Side-chain substitutions in a nanobody against fatty acid binding protein 11a

Fatty acid binding protein 11a belongs to a family of small proteins that carry fatty acids inside cells. The site considered here was a helix on its surface, together with the neighboring loops and strand ends.

Target sequence: MVDKFVGTWKMTTSDNFDEYMKAIGVGFATRQVGNRTKPNLVVCVDEQGLICMKSQSTFKTTEIKFKLNEPFEETTADDRKTTTVMTIENGKLVQKQTWDGKESTIEREVSDGKLIAKCKMGDVVAVRTYVKEA

Starting nanobody: QWQLVESGGGLVQAGGSLRLSCTASGFSIRNYIVGWYRQTAGNEREWVAFILNERVSVYADSVKGRFTISRDNAKNTVYLQMNSLKPEDTAVYYCATYKLGSGEADSWGQGTPVTVSS

All structures and binding effects described here were predicted by computer, and none was measured in a lab. Residues are numbered sequentially along each chain, without an antibody numbering scheme. Each variant was made from, and compared with, the best nanobody so far, called the working design.

The first variant, V58A, shortened a valine in the binder's CDR2 loop that rested against Gln32 and Arg36 of the target helix. Predicted affinity decreased sharply, and the nanobody could not be placed reliably on the target. Alanine was probably too short to cover the nonpolar stretches of those long side chains.

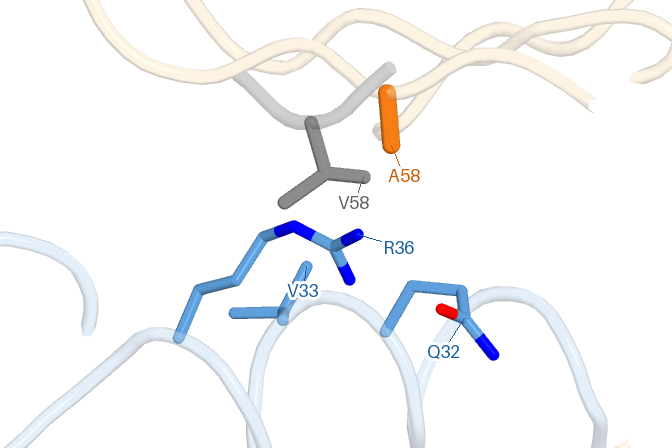
V58A beside target Gln32, Val33 and Arg36, with the old side chain in gray, the new one in orange and target residues in blue. These views use one predicted model apiece and draw its polar contacts as dashes; the text counts only contacts that most of the models share.

N53D/L100P changed Asn53 in CDR2, which only grazed target Thr58 and Phe59, and Leu100 in CDR3, which lay against Phe59. The result was a large decrease in predicted affinity, with no dependable model of the complex. Proline may have distorted CDR3 and weakened a hydrophobic contact, or the new negative charge may have been unwelcome.

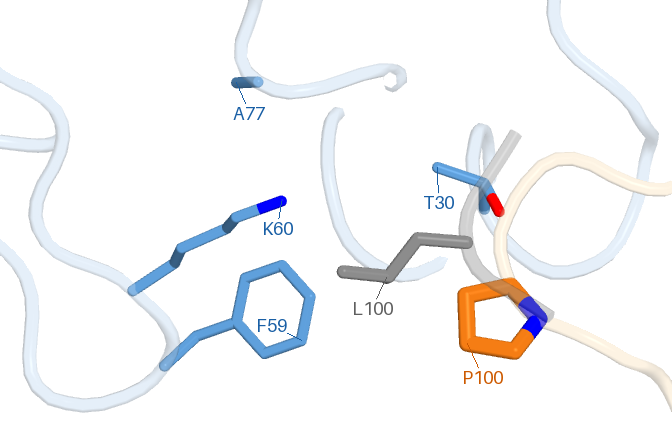
L100P with target Thr30, Phe59, Lys60 and Ala77.

F50V removed an aromatic ring in CDR2 that lay across Phe28, Ala29 and Gln32 of the target helix. Predicted affinity decreased, and the binding position became uncertain. Valine is also hydrophobic, but it likely could not span the same surface.

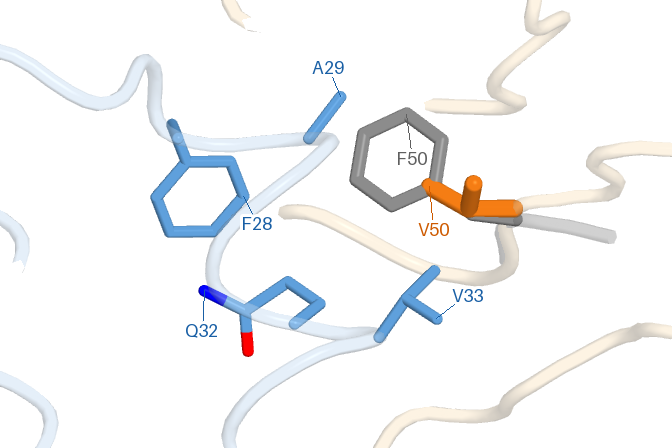
F50V with target Phe28, Ala29, Gln32 and Val33.

In CDR3, G101N replaced a glycine whose backbone formed hydrogen bonds with target Thr30 and the backbone of target Gly27. This decreased predicted affinity. The asparagine bonded to the target backbone at Gly27 and Asp78 and leaned on Asp78, but the bond to Thr30 disappeared, as did binder Ile33's contact with that residue. Making room for a side chain seemed to cost the close fit against the helix.

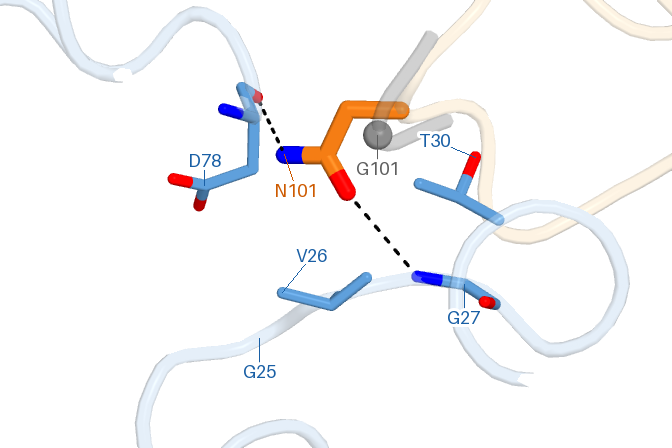
G101N with target Gly25, Val26, Gly27, Thr30 and Asp78.

N53H/G101S put serine in place of the same hydrogen-bonding glycine, and histidine where the binder brushed target Thr58 and Phe59. Predicted affinity decreased steeply, and no reliable arrangement emerged. Even a small side chain might have crowded position 101, although the histidine could equally have been responsible.

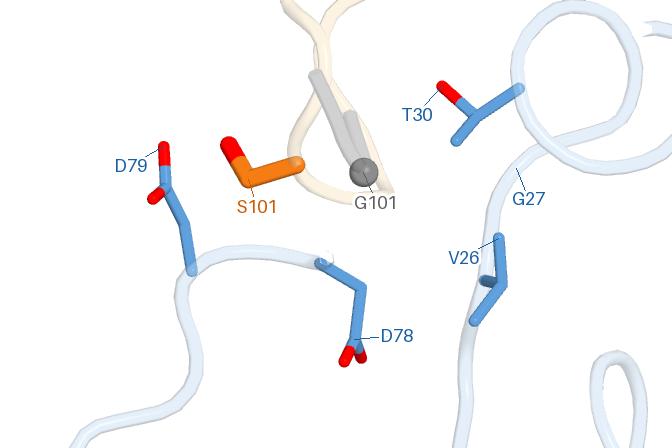
G101S with target Val26, Gly27, Thr30, Asp78 and Asp79.

S102K changed the next CDR3 residue, a serine in marginal contact with target Gly27 and Thr30. Predicted affinity increased, and this variant became the working design. Lysine touched the same residues just as lightly, so direct contacts did not explain the gain.

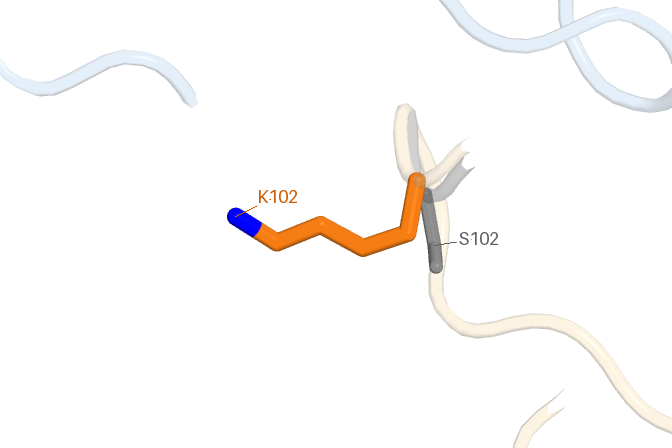
S102K, with no target residue close enough to be drawn.

V56L lengthened a CDR2 valine that, in the working design, sat against target Phe59. An increase in predicted affinity followed, and the leucine was kept alongside Lys102. It retained Phe59 and also reached target Val33 and Thr37, while binder Leu52 lost its contact with Val33. The longer side chain probably filled the space between the helix and the Phe59 loop more completely.

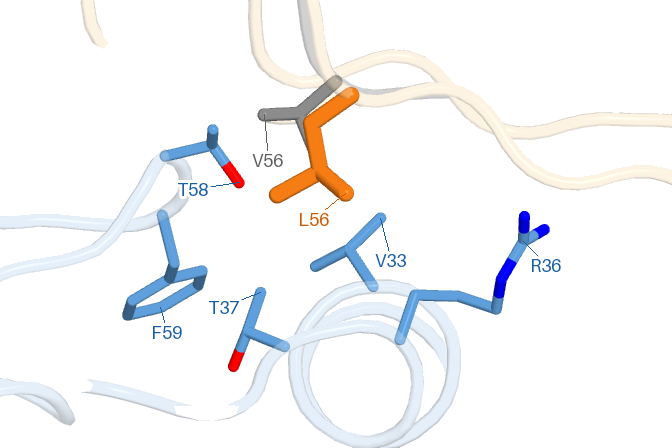
V56L with target Val33, Arg36, Thr37, Thr58 and Phe59.

L56V/Y98I returned that bridging leucine to valine and replaced Tyr98, a CDR3 residue resting on target Ala29. Predicted affinity decreased greatly. Val56 touched target Val33 and Thr58 but no longer Thr37 or Phe59, Ile98 still met Ala29, and the backbone of binder Lys102 gained a hydrogen bond to target Thr30. Losing leucine's reach likely contributed, and isoleucine may have been a poor stand-in for a flat ring.

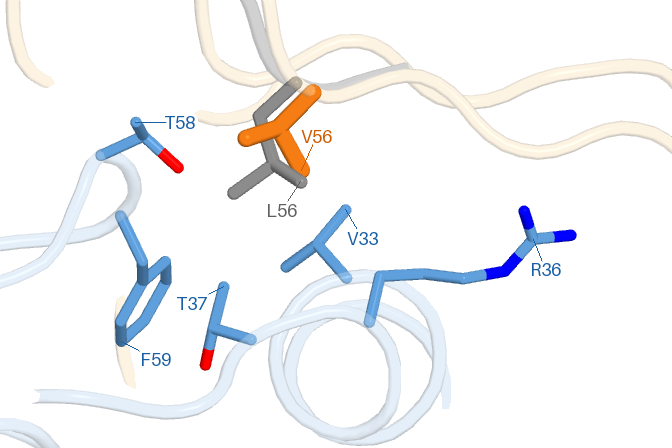
L56V with target Val33, Arg36, Thr37, Thr58 and Phe59.

E54P replaced a CDR2 glutamate that had no consistent contact with the target. Predicted affinity was essentially unchanged, and the working design kept Glu54. Proline made no lasting contact either, suggesting that this side chain mattered little to the interface.

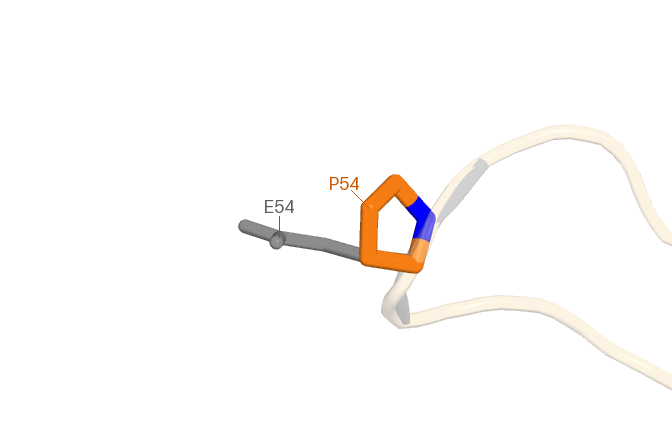
E54P, with no target residue near enough to be drawn.

K102Y put an aromatic ring in place of the lysine that skimmed target Gly27 and Thr30. Here predicted affinity decreased. Tyrosine made the same faint contacts, while binder Lys64 now lay close to target Arg36. Repulsion between these positive charges may have played a part, but the contacts at position 102 offered no explanation.

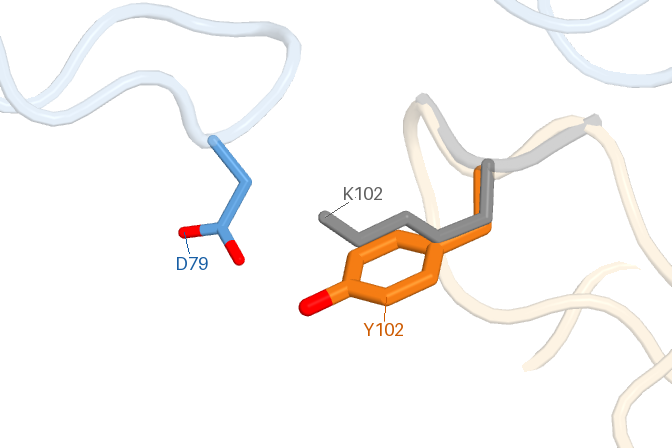
K102Y with target Asp79.

I33W/K102N enlarged a CDR1 isoleucine nestled against target Ala29, Thr30 and Val33, and also replaced the lightly engaged Lys102. Predicted affinity decreased sharply, and the nanobody shifted on the target. Trp33 added target Phe59 to its partners, Asn102 bonded to the backbone of target Asp78, and binder Tyr37, Trp47 and Leu52 picked up contacts with the helix. However, binder Asn53 lost a hydrogen bond it had by then formed to the target's Thr58 backbone, and Leu56 let go of Val33 and Thr37. The bulky tryptophan may have pushed the binder out of a better fit, though its effect could not be separated from that of K102N.

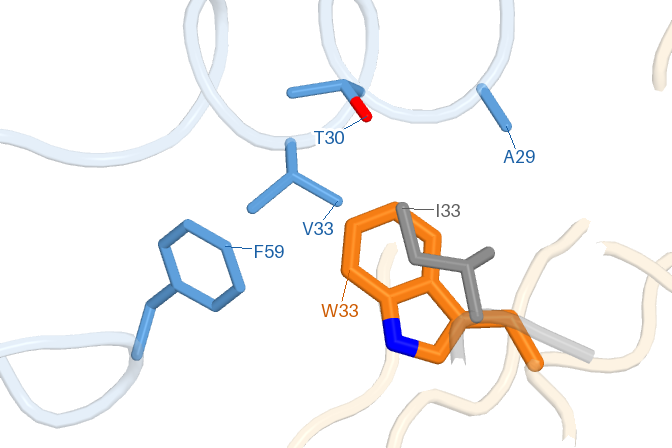
I33W with target Ala29, Thr30, Val33 and Phe59.

L52I exchanged a CDR2 leucine lying on target Phe59 for its isomer. The decrease in predicted affinity was large, and the complex could not be modelled with confidence. Since size was unchanged, shape was the likely cause: isoleucine branches right next to the backbone, which restricts how it can sit.

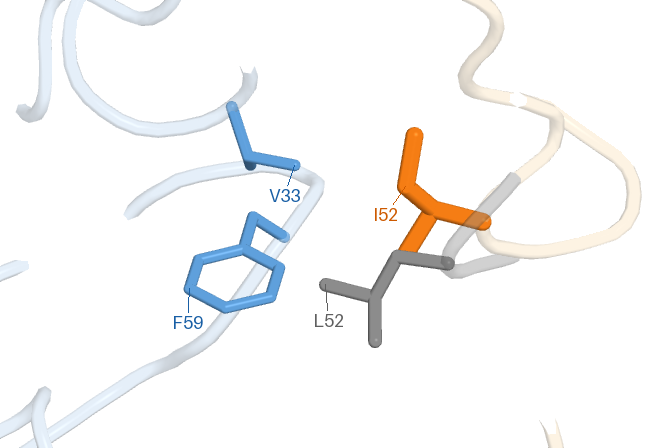
L52I with target Val33 and Phe59.

Y98D swapped the tyrosine covering target Ala29 for aspartate. Predicted affinity decreased steeply, leaving no trustworthy binding position. A short, charged side chain is costly to take out of water and was probably a poor partner for alanine's methyl group.

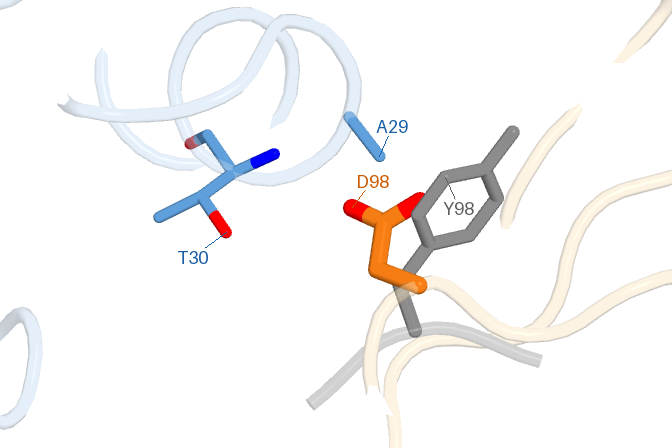
Y98D, laid onto the earlier design's pose, with target Ala29 and Thr30.

L52Y offered target Phe59 an aromatic neighbor in place of leucine. Predicted affinity stayed about level, so the working design retained Leu52. Tyrosine also lay against Phe59, which suggested that the position had room for a ring but gained nothing from this one.

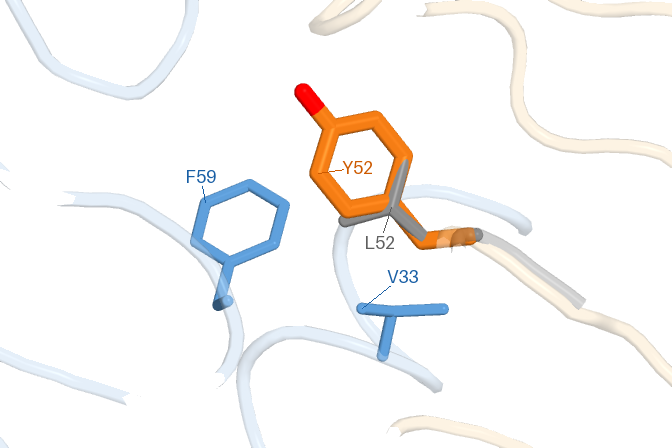
L52Y with target Val33 and Phe59.

G101K/K102N replaced both the glycine bonded to target Gly27 and Thr30 and the adjacent lysine that grazed them. Together the substitutions greatly decreased predicted affinity. Lys101 reached target Asp79, but the glycine's hydrogen bonds were gone, Asn102 had no stable partner, and binder Lys64 again approached target Arg36. The lost bonds were a plausible cause, consistent with the other variants at position 101, although removing Lys102 may have added to the cost.

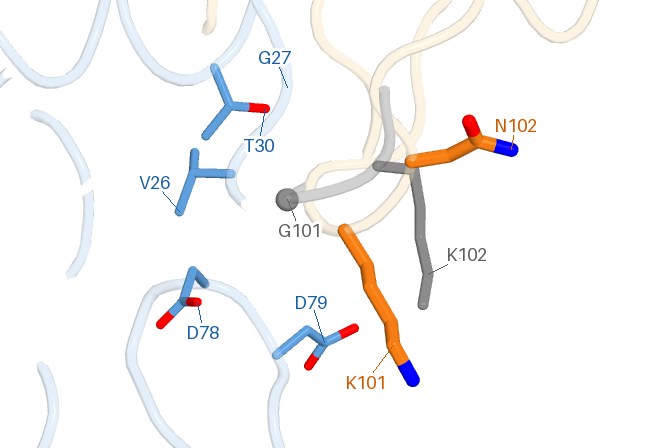
G101K/K102N with target Val26, Gly27, Thr30, Asp78 and Asp79.

L52W/G103E changed the leucine on target Phe59 and a CDR3 glycine that only just reached target Gly27. Predicted affinity increased, and both substitutions were carried forward. Trp52 lay against Phe59 and formed a hydrogen bond to its backbone. Glu103 settled on Gly27 and bonded to the backbone of target Phe28, while binder Ile33 lost touch with target Val33. Tryptophan combines a broad ring with a hydrogen bond donor, and glutamate suits the exposed backbone NH groups at the start of a helix, so either or both could have helped.

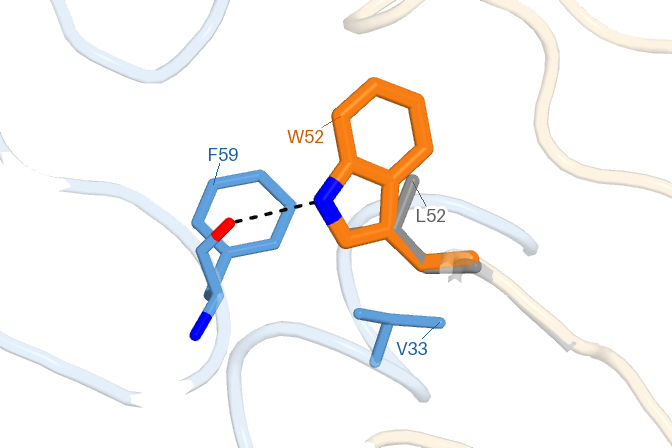
L52W with target Val33 and Phe59.

That variant was the best overall. It carried L52W/V56L/S102K/G103E relative to the starting nanobody, with much higher predicted affinity and a confidently modelled interface.

Final nanobody: QWQLVESGGGLVQAGGSLRLSCTASGFSIRNYIVGWYRQTAGNEREWVAFIWNERLSVYADSVKGRFTISRDNAKNTVYLQMNSLKPEDTAVYYCATYKLGKEEADSWGQGTPVTVSS

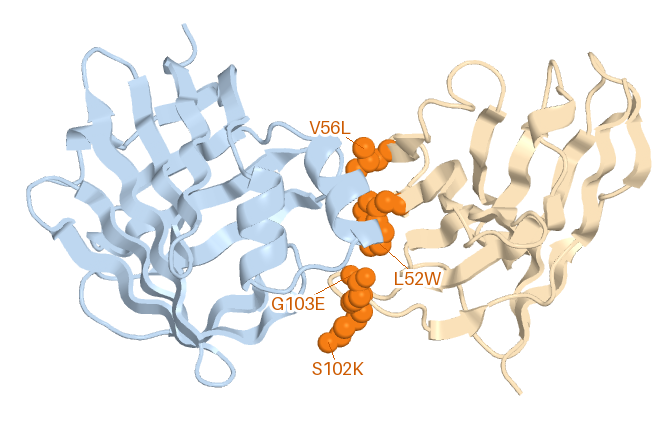
The final complex, with the target in pale blue, the binder in pale orange and side chains that differ from the start as orange spheres.

Against this target, the predictions favored a binder that covered the helix with well-fitted hydrophobic side chains: aromatic Trp47, Phe50 and Tyr98, and medium-sized aliphatic Ile33 and Val58. At target Phe59, they favored binder Trp52 and Leu100, with Leu56 long enough to bridge to the helix. Hydrogen bonds to the target backbone flanked this patch, from Trp52 and Asn53 in CDR2 and from Gly101 and Glu103 in CDR3. Lysine was preferred at position 102, for reasons the contacts left open.

The predictions argued against shrinking binder positions 50, 56 or 58, placing isoleucine at 52 or aspartate at 98, and giving position 101 a side chain. Tryptophan at 33 and proline at 100 also looked risky, though each was tried only in a pair. New contacts alone did not ensure higher predicted affinity, which tended to fall when they came at the expense of existing backbone hydrogen bonds.